Q: The target is thiamine phosphate synthase from Bacteroidota, an enzyme of vitamin B1 synthesis. Its sequence is: MEIKNNIQKGIYLVVDPSMEETVLLKRIEQALQEKIVAVQVWDNFQAGQKIIPLIDKICELCHSRDVPVFINNQWELLGEAPLDGVHFDEIPQDIKKIRRKIGKQFLTGLTCNNDLSWLSWAEKNRFDYISFCSIFPSSTSNSCELVDFETIRKTKEKSSLPVFLAGGINPENINKLNELDYEGVAVVSGIMNSDRPQEAIQNYLKNLNL

The starting design, a 66-residue minibinder, is: SEAELRRLRREFEREIRALRRLGIPPRHERAFRRHFANAGDNAEGKRRYVAILRRMVARVRAEQAQ

A model of the two together, with the target as the first chain:
């Protein structure tokens, strides 16, 4: 499974594990009819939720299509479920300790911002990709600072890391990103809240690969 | 140790065969083998993955019995 070598821009699907399980798995399965770069399980778990059985089922679906599955923030789960990697929303306190404790290779991603030292940190620590959030205003993001297009341009000038753009991106504004160089977009509600996730993905893709 | 790693390999292959008998398509095996290989010579990492795989086998058996 390779994040780095995709020459067409793709969809990175983020899923909310608090969604009712039958609906969640059905929508993931429908989304997987399209080419998806990766699936991330957002760390929005409900108290008392049986996390491991759900992650097992998500991994089973995704792996049947050679799609990697990431856990958001909760890296300990890498040792408990067949996850392919972890996506950190912030620079983790001790990535070397995490790697030692898990005892296997796994993929790593980091949400970056307008401070390019985060990109430099990710490179120094051999991360596999980065994302930027938020590109546009979004109700599903916290009060994250908007990421300047110039930050993204500088990133692609300085680094060969795959870059995913996130936050407030929908089929109507995604074409504004055509002036930028990046590997794909990360989407949550625009796809997963649709009764027809495959069609939702197709609408994103119409302008993404022009 | 080498002996422990060989034992864990045998356990891993046993679980793969169990999944095949349960009808899990061969394309899933690529991911299973990648995860086992990602532990390298770390016996604890391989042991953890074998435990994950055993849980998956048990779940599939339980689902098919319903």
């Amino acid at each position: 499974m390779e994040i780095k070598n995709n020459i067409q821009k793709g969809i990175y699907l983020v899923v909310d594990p608090s969604m009712e399980e039958t609906v969640l798995l059905k929508r993931i399965e429908q989304a997987l009819q399209e080419k998806i770069v990766a699936v991330q399980v957002w760390d929005n778990f409900q108290a008392g939720q049986k996390i491991i059985p759900l992650i097992d089922k998500i991994c089973e679906l995704c792996h049947s299509r050679d799609v990697p599955v990431f856990i958001n923030n909760q890296w300990e789960l890498l040792g408990e479920a067949p996850l392919d990697g972890v996506h950190f929303d912030e620079i983790p306190q001790d990535i070397k300790k995490i790697r030692r404790k898990i005892g296997k290779q796994f993929l790593t991603g980091l949400t970056c911002n307008n401070d390019l030292s985060w990109l430099s940190w990710a490179e120094k620590n051999r991360f596999d990709y980065i994302s930027f959030c938020s590109i546009f205003p979004s109700s599903t993001s916290n009060s994250c600072e908007l990421v300047d297009f110039e930050t993204i341009r500088k990133t692609k000038e300085k680094s060969s890391l795959p870059v995913f753009l996130a936050g407030g991106i929908n089929p109507e504004n995604i074409n504004k990103l055509n002036e930028l160089d990046y590997e794909g977009v990360a989407v949550v509600s625009g796809i997963m809240n649709s009764d027809r996730p495959q069609e939702a993905i197709q609408n994103y893709l119409k302008n993404l690969n022009l | 140790s080498e002996a422990e790693l060989r034992r864990l390999r045998r356990e891993f292959e046993r679980e793969i065969r169990a999944l095949r008998r349960l009808g899990i398509p061969p394309r899933h095996e690529r991911a299973f083998r990648r995860h086992f290989a990602n532990a390298g010579d770390n016996a604890e990492g391989k042991r953890r993955y074998v435990a994950i795989l055993r849980r998956m086998v048990a779940r599939v058996r339980a689902e098919q019995a319903q």

What is the site like?

A: Target helices contribute Asp56, Glu60, His63 and Ser64, beside loops carrying Pro82, Asp84 and Lys104, so it is largely polar. All structures and outcomes here are computed predictions, not measurements.

Q: With the starting design as parent, what do His28 to Phe and Arg48 to Ile do together?

A: This variant ranks far worse. His28, in the binder's second helix, rests against target Ser64, while Arg48, in the third, hydrogen-bonds to the backbone of target Lys101. Both replacements remove polar groups, but neither can be blamed alone, and the variant has no reliable placement on the target.

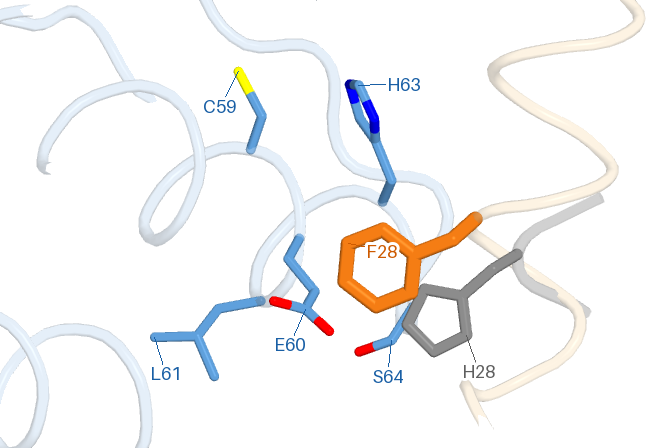
His28 to Phe is overlaid on the parent's pose near target His63 and Ser64, with the old side chain gray, the new one orange and target residues blue. The close-ups each come from a single predicted structure, whose polar contacts are dashed; the text goes by what most predictions agree on, which may be fewer bonds.

Q: What about Arg48 to Lys?

A: It is a poorer predicted binder, with an uncertain pose. Lysine keeps the charge, which suggests that arginine's reach or hydrogen-bond geometry matters at target Lys101.

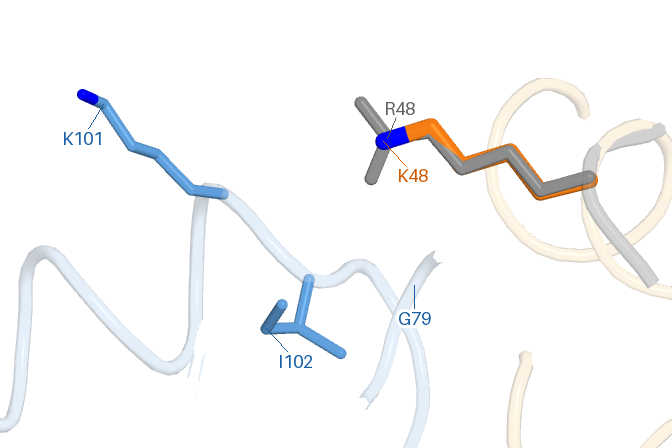
Arg48 to Lys is shown with target Gly79, Lys101 and Ile102.

Q: And His35 to Tyr, in the second helix?

A: That is a large predicted loss. His35 nestles against target Pro82 and Asp84, hydrogen-bonding to both. The longer tyrosine may not fit this arrangement.

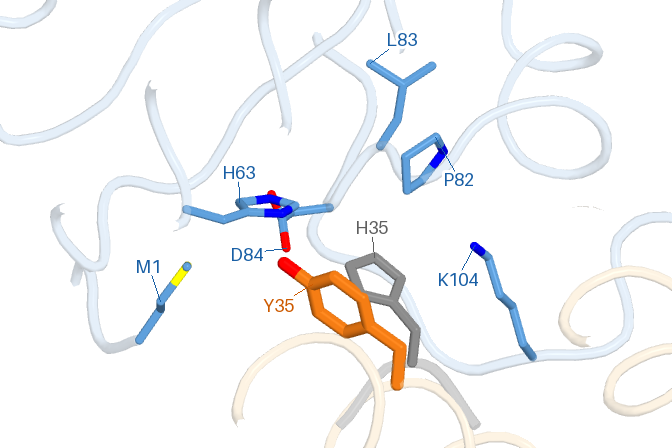
His35 to Tyr is overlaid on the parent's pose near target Pro82 and Asp84.

Q: How does Ile52 to His fare, in the third helix?

A: It ranks much worse. The binder's Ile52 lies against target Glu80, Ala81 and Pro82, a patch that probably suits a hydrocarbon side chain better than a polar ring.

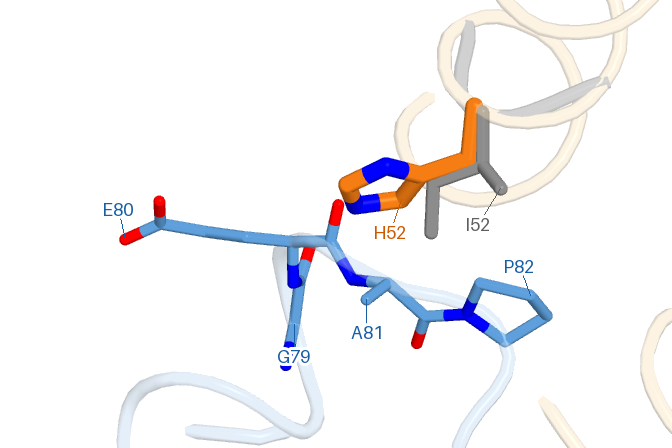
Ile52 to His is overlaid on the parent's pose beside target Glu80, Ala81 and Pro82.

Q: Suppose Arg48 to Asp comes with Ile52 to Asn?

A: The pair is predicted to be very harmful. Aspartate cannot donate arginine's hydrogen bond to target Lys101, and asparagine offers less nonpolar surface to target Ala81 and Pro82. Either could be responsible.

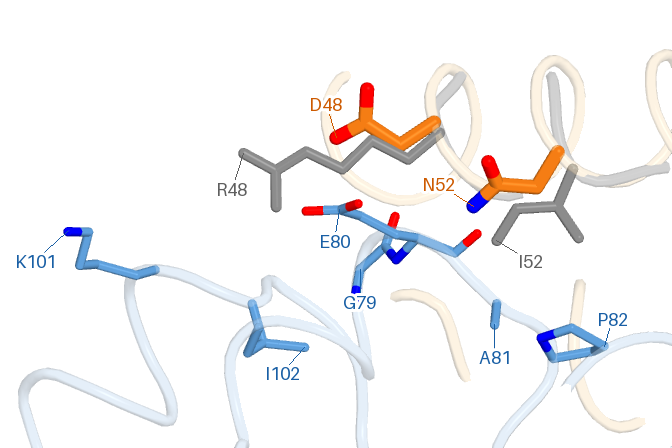
Arg48 to Asp and Ile52 to Asn are overlaid on the parent's pose near target Pro82 and Lys101.

Q: What does Met56 to Tyr do, in the third helix?

A: It gives a far poorer predicted binder. Met56 has no consistent target contact in this parent, and the variant cannot be placed reliably, so contacts do not explain the result.

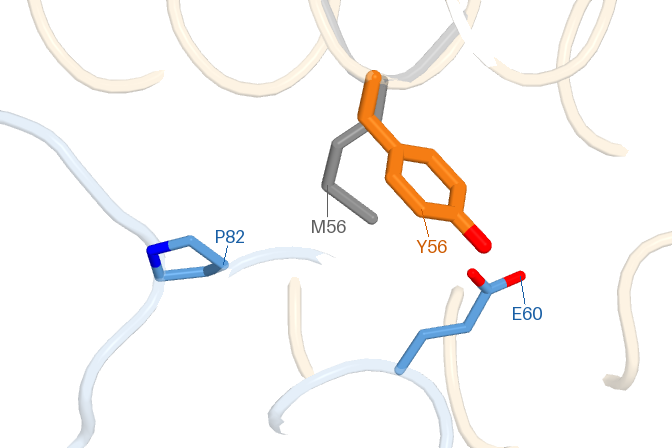
Met56 to Tyr is overlaid on the parent's pose near target Glu60 and Pro82.

Q: And Arg30 to Glu with Arg48 to Val?

A: Together they bring a large predicted loss. Arg30, in the second helix, forms a salt bridge with target Asp66, which glutamate might repel. Valine's side chain cannot hydrogen-bond to target Lys101. Their separate effects are unknown.

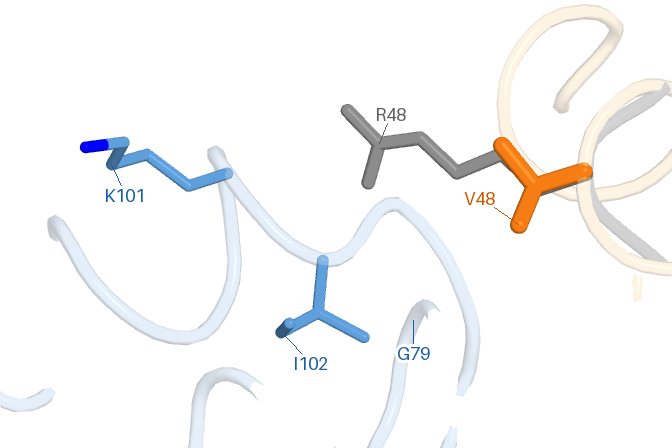
Arg48 to Val is overlaid on the parent's pose near target Lys101 and Ile102.

Q: What happens with Asn38 to Asp, in the second helix?

A: The variant ranks far worse. Asn38 leans on target Gln105, and their backbones share a hydrogen bond. Aspartate could keep that bond in principle, so its negative charge or missing amide may be the problem.

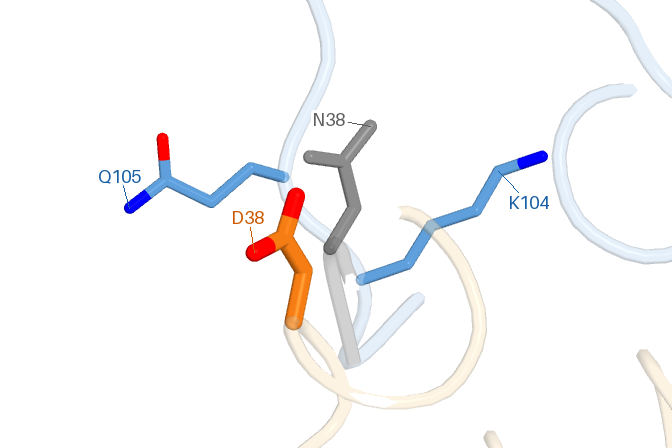
Asn38 to Asp is shown with target Lys104 and Gln105.

Q: How about His35 to Asn?

A: It is predicted to be strongly harmful. Asparagine can form hydrogen bonds, but may not span target Pro82 and Asp84 as histidine does. Taken with the tyrosine variant, this suggests a need for histidine's particular shape.

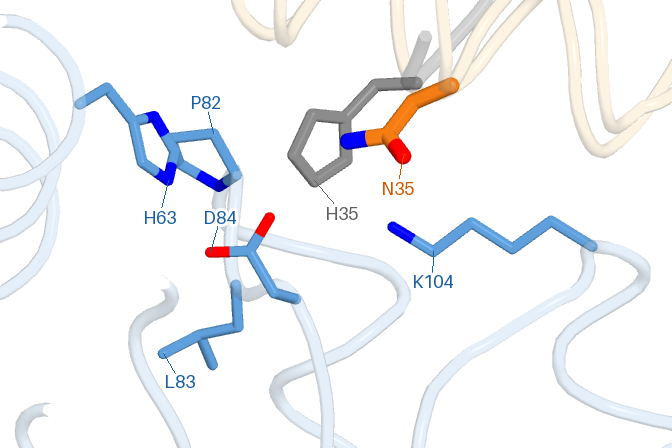
His35 to Asn is overlaid on the parent's pose near target Pro82 and Asp84.

Q: What of Arg34 to Lys with Tyr49 to Phe?

A: This is a much poorer predicted binder. Arg34, in the second helix, touches target Met1 and forms a salt bridge with target Asp84. Tyr49, in the third, only grazes target Pro82. Keeping the charge and the ring is not enough, though either mutation could cause the loss.

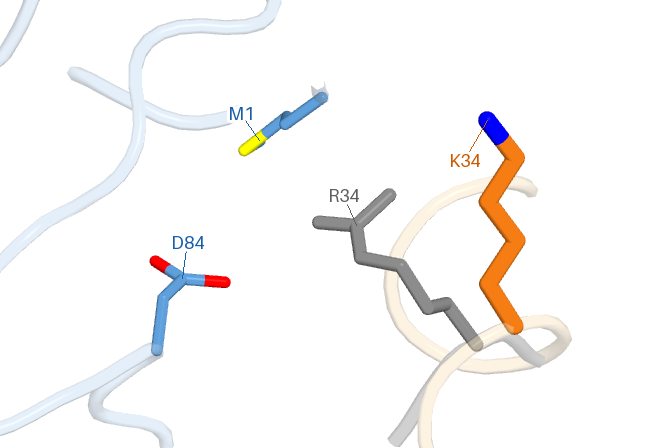
Arg34 to Lys is overlaid on the parent's pose near target Met1 and Asp84.

Q: And Arg27 to Ser with Asn42 to Thr?

A: The predicted loss is large. Arg27, in the second helix, hydrogen-bonds to the backbone of target Ser64, and the loop residue Asn42 sits against target Gly103. Like the preceding variants, this one has no dependable pose, leaving the cause open.

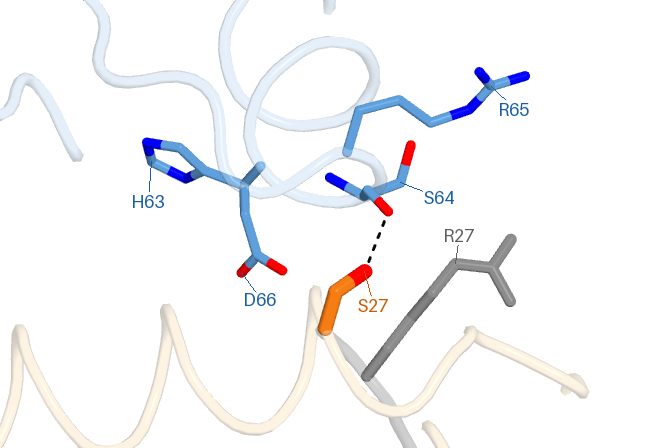
Arg27 to Ser is shown with target Ser64 and Asp66.

Q: What does Arg27 to Gly do?

A: It ranks far better and becomes the parent. The hydrogen bond to target Ser64 disappears, and Gly27 merely brushes target His63 and Asp66. Elsewhere, binder Pro25 now meets target Ser64, His28 meets target Glu60, and His35 hydrogen-bonds to target Lys104. Having no side chain here may let the helix settle differently. Serine might not allow that, or its companion mutation may have masked a benefit.

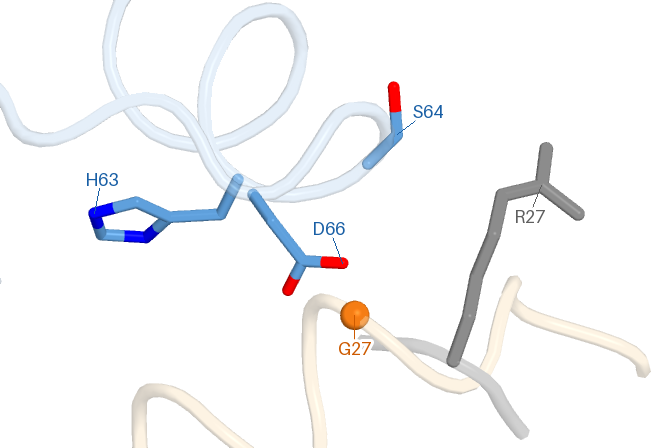
Arg27 to Gly is shown with target His63, Ser64 and Asp66.

Q: On that parent, what about His28 to Gln with Met56 to Tyr?

A: The pair is a large predicted gain, and both mutations carry forward. Gln28 keeps histidine's hydrogen bond to the backbone of target Glu60, and trades contact with target Ser64 for packing and a hydrogen bond with target His63. Where Met56 touches target Glu60 in the parent, Tyr56 hydrogen-bonds to it and lies against target Asp56 and Pro82.

Other contacts shift too. Binder Ile24 and Pro25 reach target Glu60, while Ile52 leaves target Pro82 and Asn38 loses a hydrogen bond to target Gln105. Since Tyr56 ranks far worse in the starting design, its fit probably depends on Gly27, Gln28 or both.

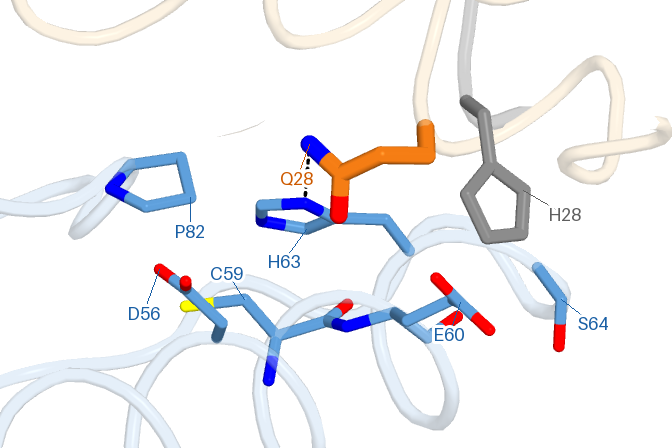
His28 to Gln is shown with target Glu60, His63 and Ser64.

Q: How does Ala31 to Gly fare, in the second helix?

A: It is predicted to be very harmful, so Ala31 stays. Alanine's methyl group rests on target His63. Glycine removes it and may also loosen the helix, and the pose becomes uncertain.

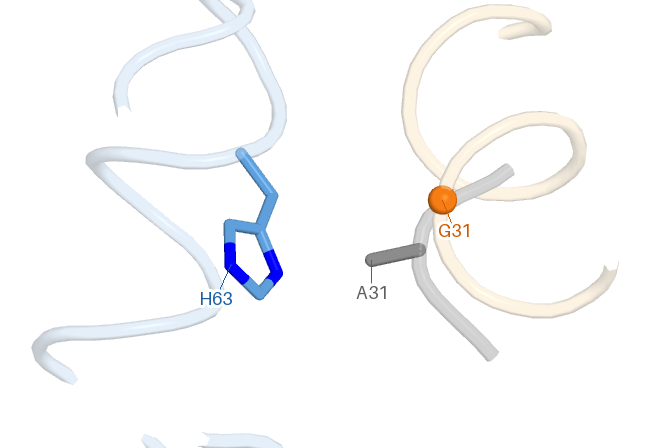
Ala31 to Gly is shown with target His63.

Q: And Tyr49 to Gln?

A: This mutation is predicted to be helpful and is kept. In the parent, Tyr49 lies against target Lys104. Glutamine preserves that contact and adds a hydrogen bond, plausibly because its amide oxygen suits lysine's charged tip. Binder Asn38 also regains its bond to the backbone of target Gln105, although packing is lost between Ile24 and target Glu60, and between His35 and target Lys104.

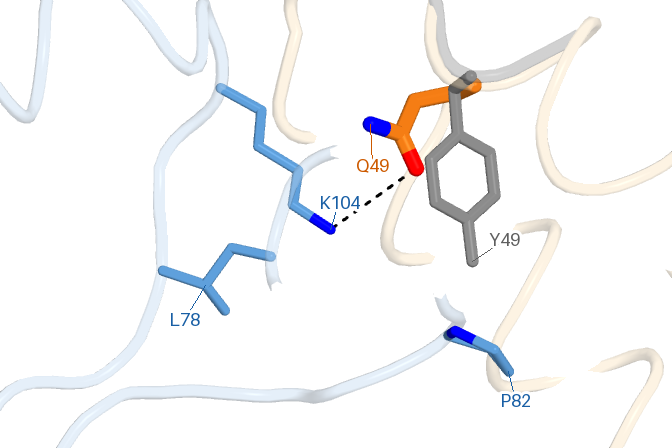
Tyr49 to Gln is shown with target Leu78, Pro82 and Lys104.

Q: Which design ranks best overall?

A: The one combining Gly27, Gln28, Gln49 and Tyr56, a far better predicted binder than the start, with a confidently modelled interface. Its sequence is: SEAELRRLRREFEREIRALRRLGIPPGQERAFRRHFANAGDNAEGKRRQVAILRRYVARVRAEQAQ

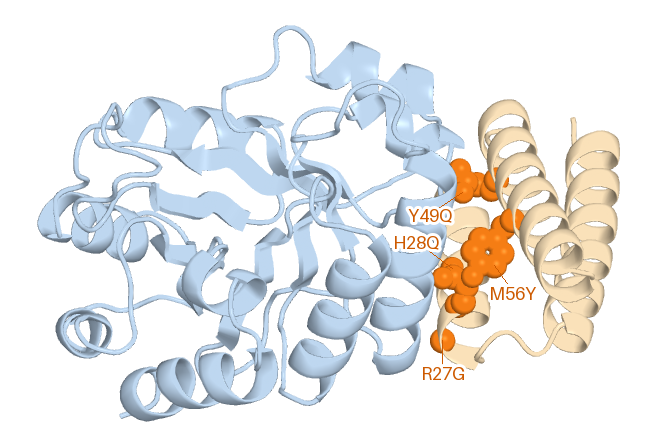
The final complex has the target in pale blue and the binder in pale orange, with side chains that differ from the start as orange spheres.

Q: What does this target want from a binder?

A: The predictions favor arginines facing its acidic residues: binder Arg30 at target Asp66, Arg34 at target Asp84, and Arg55 and Arg59 at target Asp56. They also favor well-matched polar side chains, with Gln28 at target Glu60 and His63, His35 at target Asp84, Asn38 at target Gln105, Arg48 at the backbone of target Lys101 and Ile102, and Gln49 at target Lys104.

For close fit, they favor Gly27, the methyl of Ala31 and a nonpolar Ile52 on the binder, with Tyr56 supported only alongside Gly27 and Gln28. They disfavor resizing binder His35, shortening Arg48, making position 38 acidic or position 52 polar, and stripping the side chain from position 31.